Engineer: A histidine stands among alanines, serines and leucines on a largely helical patch of our target, an ABM domain-containing protein from Marasmiaceae.

The target sequence is MATLPETIKYVKGKFILIATVTAKEGKADELQKHLAAVREVANSSQEPGTLTYRTARGFGEESNKFVVVEEYENPAVLAHHASSAQYLALKESGVAAEISIALFDEFQ

The starting design, a 70-residue minibinder, is QVSPREEDFEEILELLAAAPDDDPLFERVIEAVHERYPDYDDELEEFLERNGMPSLLRAFRRLRRRRRRR

Here is the predicted structure of the unmutated complex.
């Protein structure tokens, strides 16, 4: 699985996380199903500190690629999100070939 | 060398350093981490002590005592 960037140590409050996920060959539809399940719990009252969780899939020859746009109140909320049954099921499924994570401080 | 589960556990602890004490959301997180990583109770307890989280620590100690009696 992808490793959080070392820059997580600078995060004190709210932050944006951009995940890019590439499915293993033949697994894109299954990956989409898992991401939808994670999105559902992320946007539920179970995760009140998850402020944004949106999923998108690439077009055409990029249909094996996905982007997840996330925002959390603080790093501990990310830990809560990562402990959900739906997230663990995605991780255990092994359908992702590559995952990258980048963190951003939203500016005004 | 750390196993994959140990690496995940330690990463979760680093993220939990920002958790507010005495928060029902984070009590649920502590329970979930205990359930996911049942072999790391001593490490989780020590973490809660080090990070000044007495309410979460008391809740976790109650959880540990209940599970030992099953």
């Amino acid at each position: 699985m992808a490793t959080l960037p070392e820059t997580i140590k600078y995060v004190k409050g709210k932050f944006i996380l951009i995940a890019t996920v590439t499915a293993k060959e033949g697994k894109a539809d299954e990956l989409q199903k898992h991401l939808a399940a994670v999105r559902e719990v992320a946007n539920s009252s179970q995760e009140p500190g998850t402020l944004t969780y949106r999923t998108a899939r690439g077009f055409g020859e990029e249909s094996n690629k996905f982007v997840v746009v996330e925002e959390y109140e603080n790093p501990a909320v990310l830990a809560h999100h990562a402990s959900s049954a739906q997230y663990l099921a995605l991780k255990e499924s092994g359908v992702a070939a590559e995952i990258s994570i980048a963190l951003f401080d939203e500016f005004q | 060398q750390v196993s994959p589960r140990e690496e995940d556990f330690e990463e979760i602890l680093e993220l939990l350093a920002a958790a507010p004490d005495d928060d029902p959301l984070f009590e649920r997180v502590i329970e979930a981490v205990h359930e996911r990583y049942p072999d790391y109770d001593d490490e989780l307890e020590e973490f809660l002590e080090r990070n000044g989280m007495p309410s979460l620590l008391r809740a976790f100690r109650r959880l540990r005592r209940r599970r030992r009696r099953r």

Analyst: That histidine is the target's His80, and the binder faces the patch with its first two helices. All structures and outcomes here are computed rather than measured, so they may be mistaken.

Engineer: We begin with Glu11→Leu + Leu15→Tyr in the binder's first helix. Glu11 grazes the target's Leu4, while Leu15 nestles against its Leu4, Ile8, Pro75, Leu78 and Ala79. Is this step beneficial, detrimental or neutral?

Analyst: Detrimental, by prediction, so we keep the starting design. The variant has no reliable placement on the target. Tyrosine may be too bulky for that hydrophobic hollow, but either mutation could be responsible.

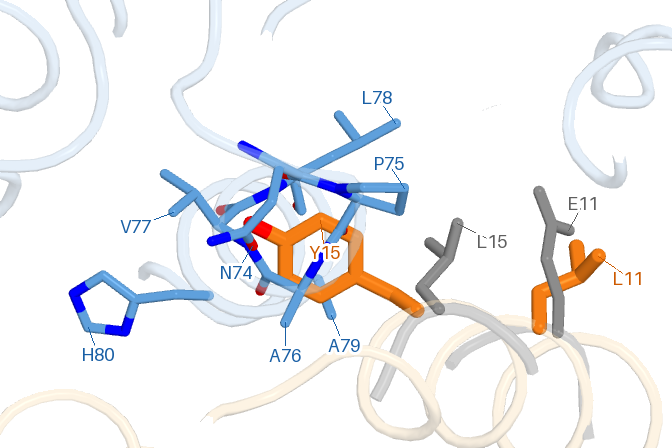
Leu15→Tyr and Glu11→Leu, overlaid on the earlier pose near target Pro75, Leu78 and Ala79, with old side chains gray, new ones orange and target residues blue. These views use one predicted model apiece and draw its polar contacts as dashes; some don't hold up in repeat predictions, and the text doesn't count them.

Engineer: Take Leu15→Phe + Arg28→Met. Leu15 fills that hollow, and Arg28, in the second helix, has no lasting target contact. True or false: this variant binds less tightly.

Analyst: True, it is predicted to bind less tightly, and is dropped. Again the placement is uncertain. Both aromatic substitutions at binder position 15 suggest limited room, though neither comes alone.

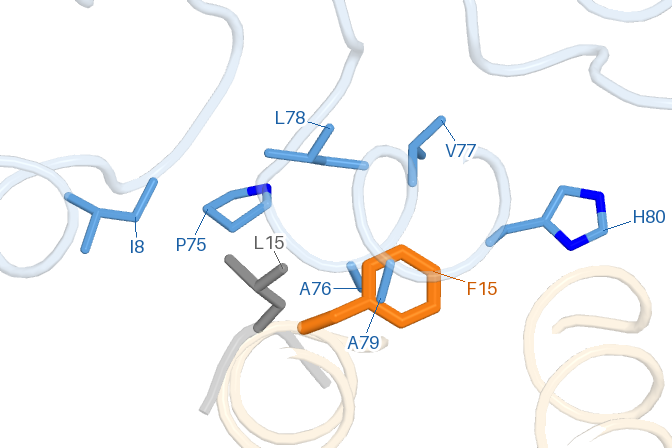
Leu15→Phe, overlaid on the earlier pose near target Ile8, Pro75 and Leu78.

Engineer: Leu25, in the second helix, rests on the target's loop residue Pro48. Does Leu25→Tyr make the binder stickier?

Analyst: Yes, far stickier in the model, and this becomes the working design. Tyr25 keeps that contact and also lies against the target's His80, hydrogen-bonding to it. A flat ring with a hydroxyl probably suits a spot offering both ring surfaces and polar partners.

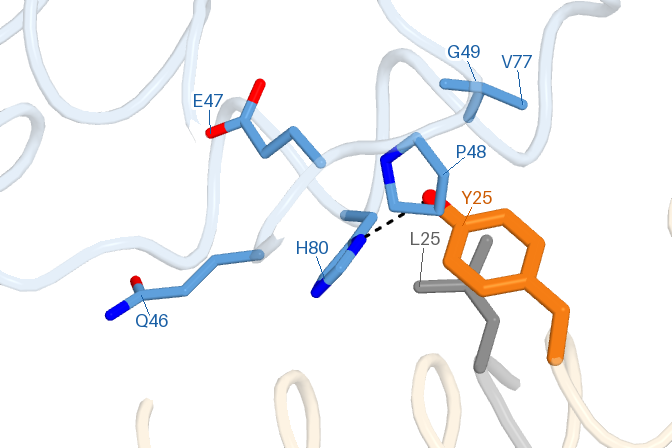
Leu25→Tyr beside target Pro48, Gly49 and His80.

Engineer: Ala18, in the first helix, touches the target's Pro75. Tell me if Ala18→Val compromises binding.

Analyst: Yes, predicted binding is severely compromised, so alanine stays. Valine still meets Pro75, but binder Leu15 loses its backbone hydrogen bond to target Ala76, and binder Leu16 leaves target Ala79. Despite new contacts elsewhere, the branched side chain seems to nudge the helix out of place.

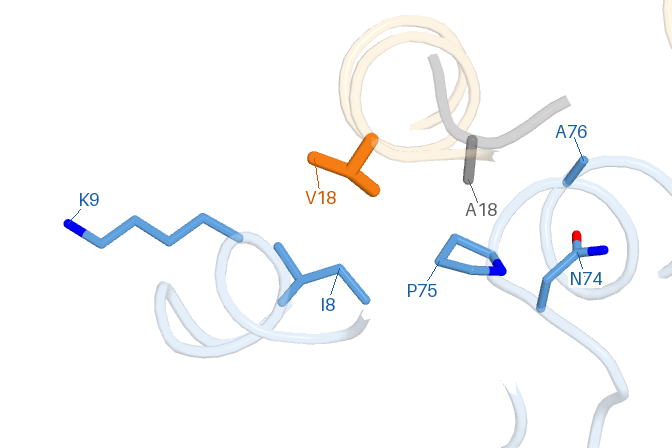
Ala18→Val near target Ile8, Pro75 and Ala76.

Engineer: Consider Asp8→Asn + Phe26→Tyr. Asp8, in the first helix, forms a salt bridge with the target's Lys91; Phe26, in the second, leans on its Ala76 and Val77. Which label applies?

Analyst: Beneficial, as computed, and both join the working design. Asn8 hydrogen-bonds to the backbone of target Ala82 and lies against its Tyr87 and Lys91, while Tyr26 has no steady contact. Binder Pro4 and Arg5 also reach the target. Unlike aspartate, asparagine can donate a side-chain hydrogen bond, which may help, but the mutations share the credit.

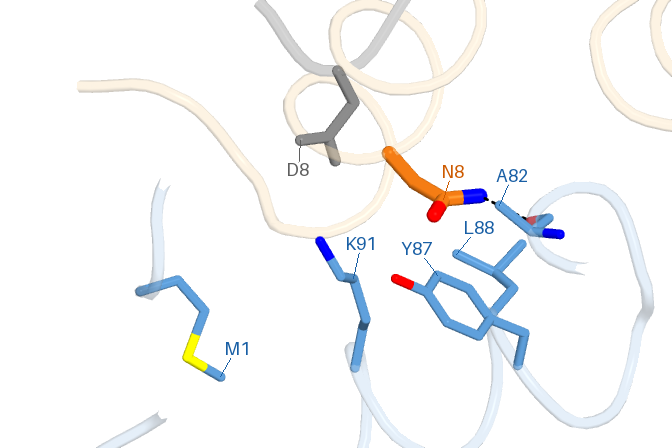
Asp8→Asn among target Ala82, Tyr87 and Lys91.

Engineer: Glu14, in the first helix, contacts the target's Leu4. True or false: Glu14→Arg weakens binding.

Analyst: False; predicted binding is roughly equal, and we keep glutamate. Arginine touches the same leucine. Presumably either side chain offers its nonpolar stem, and the charge matters little here.

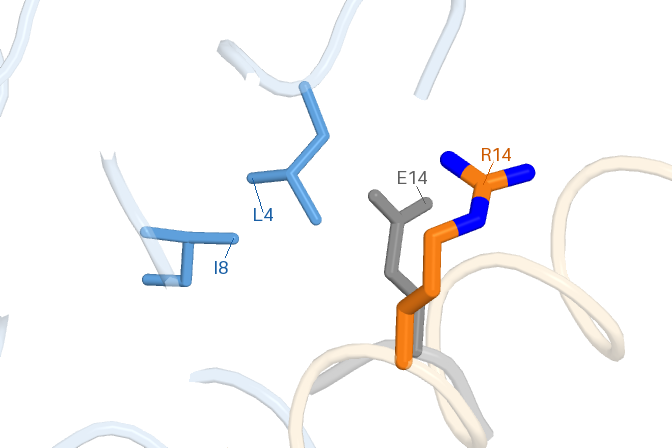
Glu14→Arg beside target Leu4 and Ile8.

Engineer: Arg5, early in the first helix, lies against the target's Leu88. Is the binder stickier with Arg5→Ile?

Analyst: No, it is modelled as much less sticky, so arginine remains. Ile5 has no steady contact, binder Pro4 leaves target Lys91 and Glu92, and binder Asn8 loses its hydrogen bond to target Ala82. The shorter, branched residue may unsettle this end of the helix.

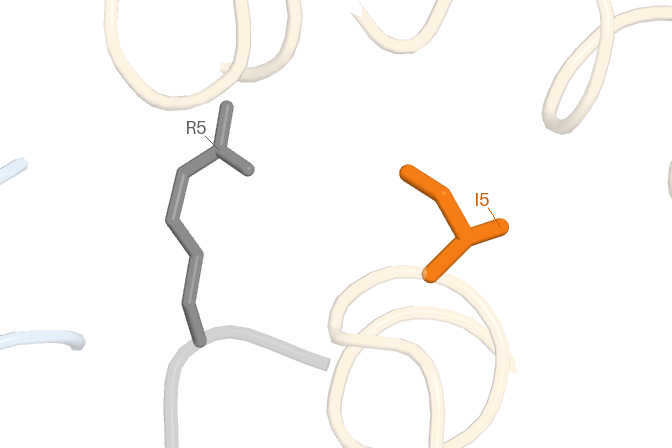
Arg5→Ile, with the old binder overlaid on the new pose and no target residue close enough to draw.

Engineer: In the first helix, Ile12 sits on the target's Ala82 and Ser83; in the second, Ala32 just brushes its Ser83. Does Ile12→Met + Ala32→Pro compromise binding?

Analyst: Yes, heavily, according to the prediction, and neither is kept. Met12 retains the same partners, and Pro32 only skims target His80 and Ser83, so the contacts explain little. Proline lacks the backbone hydrogen a helix needs, making it a suspect, though methionine may contribute.

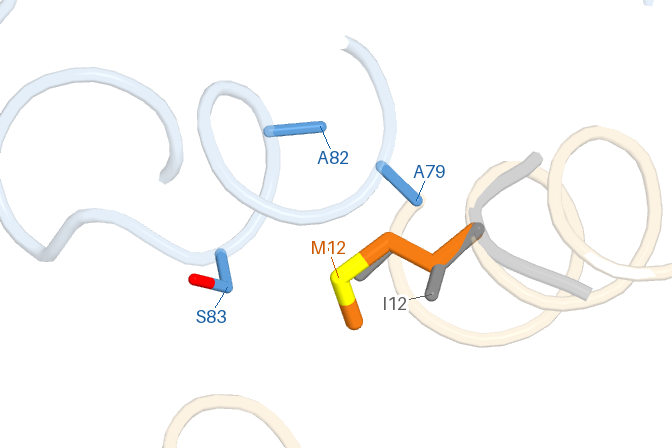
Ile12→Met near target Ala79, Ala82 and Ser83.

Engineer: How would you label Val29→Ala + Tyr37→Phe + Tyr40→Phe? Val29, in the second helix, contacts the target's Ala79 and His80. In the following loop, Tyr37 grazes the target's Leu88 and Tyr40 has no steady partner.

Analyst: Beneficial in the prediction, and all three enter the working design. Ala29 keeps only His80, Phe37 lightly touches target Ser83 and Leu88, and Phe40 stays uninvolved. Alanine might let the helix settle better, or the phenylalanines might help the fold; this step cannot distinguish those possibilities.

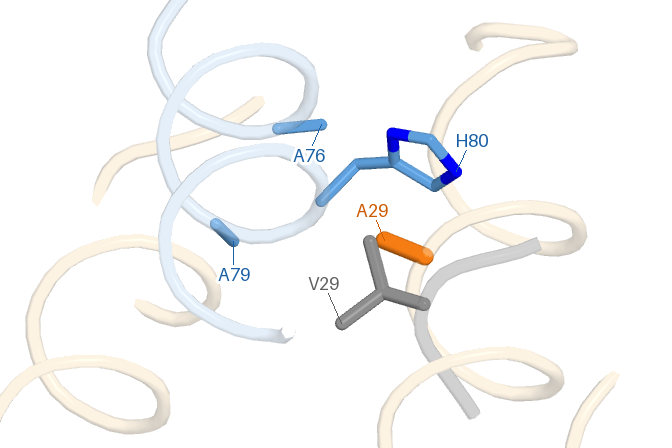
Val29→Ala near target Ala76, Ala79 and His80.

Engineer: Now Leu16→Phe + Arg28→Glu. Leu16, in the first helix, touches the target's Ala79. Arg28 by now hydrogen-bonds to the backbone of target Gln46 and lies along its Pro48 and His80. True or false: this variant holds less tightly.

Analyst: True, its expected grip is far weaker, and it is set aside. Phe16 still touches Ala79, but Glu28 hardly reaches His80 and loses the other partners. Glutamate is shorter and cannot donate that hydrogen bond, a plausible cause, although phenylalanine's bulk could also matter.

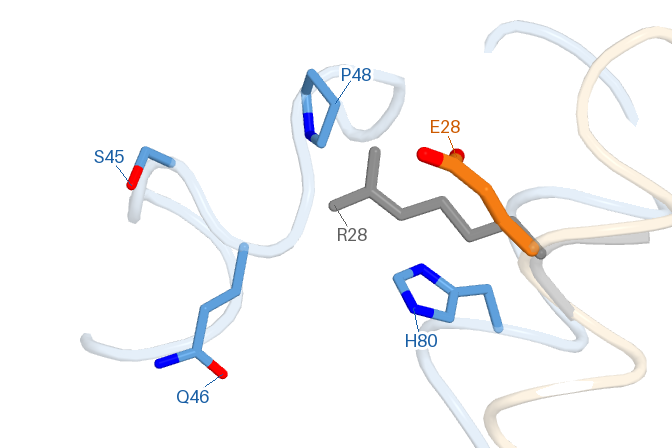
Arg28→Glu near target Gln46, Pro48 and His80.

Engineer: Phe60, in the fourth helix, makes no steady contact with the target. Does Phe60→Leu add stickiness?

Analyst: No, the model finds it about equally sticky, so phenylalanine stays. Leucine is also away from the interface, and either hydrophobic side chain probably serves the fold.

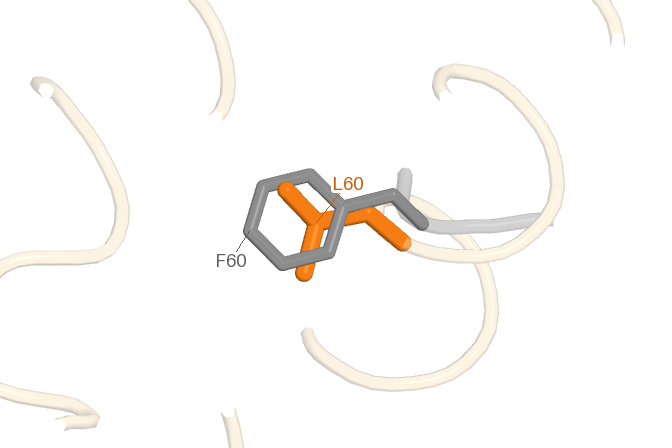
Phe60→Leu, with no target residue near enough to draw.

Engineer: Ile12 still rests on the target's Ala82 and Ser83. Tell me if Ile12→Leu alone compromises binding.

Analyst: Yes, computed binding suffers, and we retain isoleucine. Leucine keeps both partners and adds target Ala79, so an extra contact is no guarantee. Isoleucine's branching close to the backbone may fit this shallow surface better than leucine or methionine does.

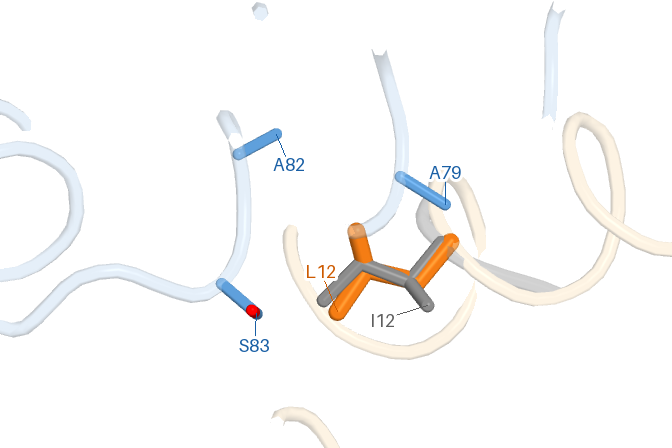
Ile12→Leu against target Ala79, Ala82 and Ser83.

Engineer: Arg36, ending the second helix, hydrogen-bonds to the backbone of target Ser83 and lies across its Ala85 and Leu88. Is Arg36→His beneficial, detrimental or neutral?

Analyst: It is predicted to be detrimental and is not adopted. Histidine preserves the hydrogen bond but loses Ala85 and Leu88. That suggests arginine's contact with those nonpolar residues counts too.

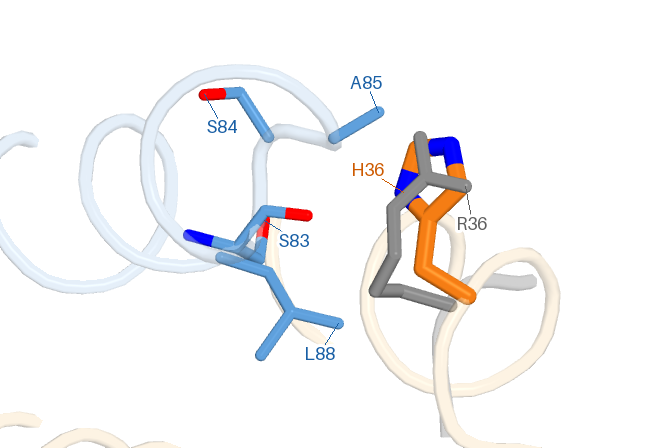
Arg36→His near target Ser83, Ala85 and Leu88.

Engineer: Leu15 is now against the target's Leu4, Ile8, Leu78 and Ala79, while Met53, in a binder loop, has no regular partner. True or false: Leu15→Ile + Met53→Ala binds less tightly.

Analyst: False; modelled binding is about the same, and the working design stands. Ile15 trades target Ile8 for Pro75, and Ala53 remains uninvolved. The hollow appears to accept another aliphatic side chain of leucine's size.

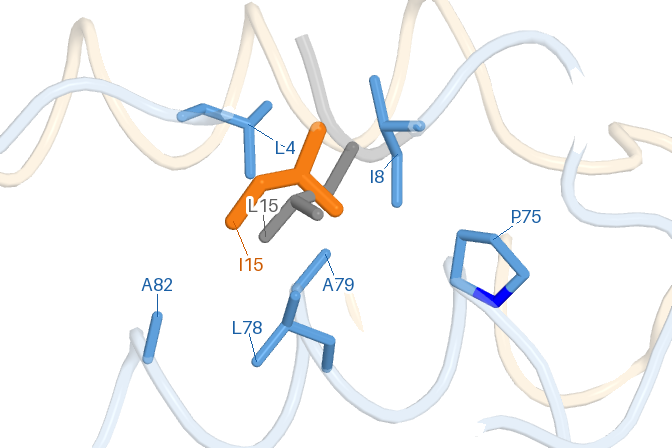
Leu15→Ile among target Leu4, Pro75, Leu78 and Ala79.

Engineer: Return to Arg36, with its hold on the target's Ser83, Ala85 and Leu88. Does Arg36→Lys make the binder stickier?

Analyst: No, less sticky by prediction, so arginine stays. Lysine only brushes Ser83 and Ala85, without the hydrogen bond. Positive charge alone seems insufficient; arginine's reach and broad tip probably provide bonding and packing together, which neither lysine nor histidine manages.

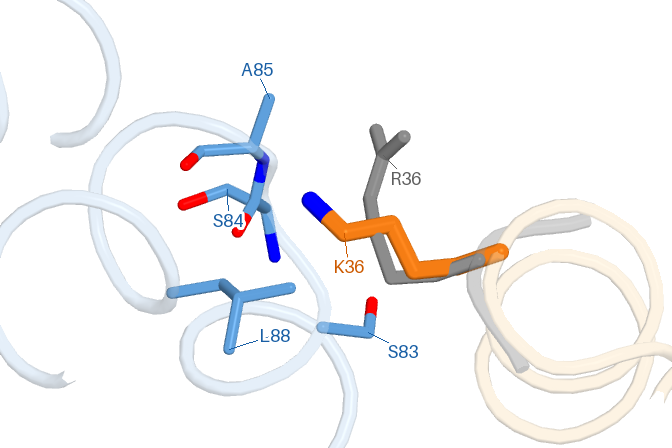
Arg36→Lys near target Ser83, Ala85 and Leu88.

Engineer: Take Ile12→Leu + Tyr25→Ile + Ala29→Asp. Ile12 contacts the target's Ala82 and Ser83, and Ala29 its His80. Tyr25 lies among target Pro48, Gly49, Val77 and His80, hydrogen-bonding to the Gly49 backbone. Is binding compromised?

Analyst: Yes, it is expected to weaken, and none is kept. Leu12 again adds target Ala79, while Ile25 has no steady contact. Asp29 hydrogen-bonds to target His80 and touches its Ala76 and Val77. Losing tyrosine likely hurts, but Ile12→Leu is unfavorable by itself, so blame cannot be divided.

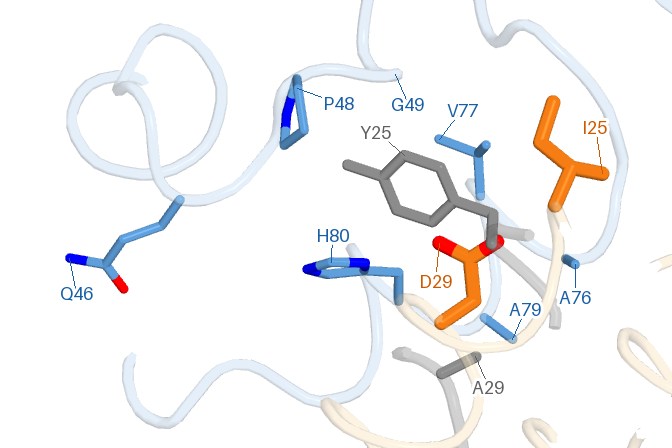
Ala29→Asp and Tyr25→Ile near target Pro48, Gly49, Val77 and His80.

Engineer: Which design comes out best?

Analyst: The one carrying Asp8→Asn + Leu25→Tyr + Phe26→Tyr + Val29→Ala + Tyr37→Phe + Tyr40→Phe. It is predicted to bind far better than the start, with a confidently modelled interface.

Its sequence is QVSPREENFEEILELLAAAPDDDPYYERAIEAVHERFPDFDDELEEFLERNGMPSLLRAFRRLRRRRRRR

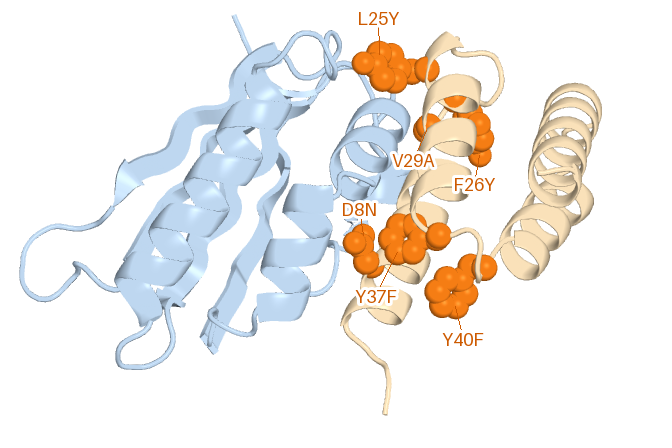
The whole final complex, with the target pale blue, the binder pale orange and side chains that differ from the start as orange spheres.

Engineer: What does this target want from a binder?

Analyst: The predictions favor side chains that combine packing with hydrogen bonds to its backbone. The clearest gain is binder Tyr25, between target Pro48 and His80 and bonded to Gly49. Binder Arg36 does similar work at target Ser83, as do Arg28 at target Gln46 and Asn8 at target Ala82, though those last two are never changed alone.

Along the binder's first helix, they favor a close fit: arginine at 5, isoleucine at 12, leucine or isoleucine at 15, and small alanine at 18. Binder Glu11 also pairs with target Lys91 and Tyr87, and alanine at 29 sits well against target His80. Positions 14 and 60 tolerate the substitutions tried.

They argue against valine at binder position 18, isoleucine at 5, leucine at 12, and lysine or histidine at 36. On evidence from combined mutations only, they also discourage aromatics at 15, glutamate at 28, proline within the second helix and giving up the tyrosine at 25.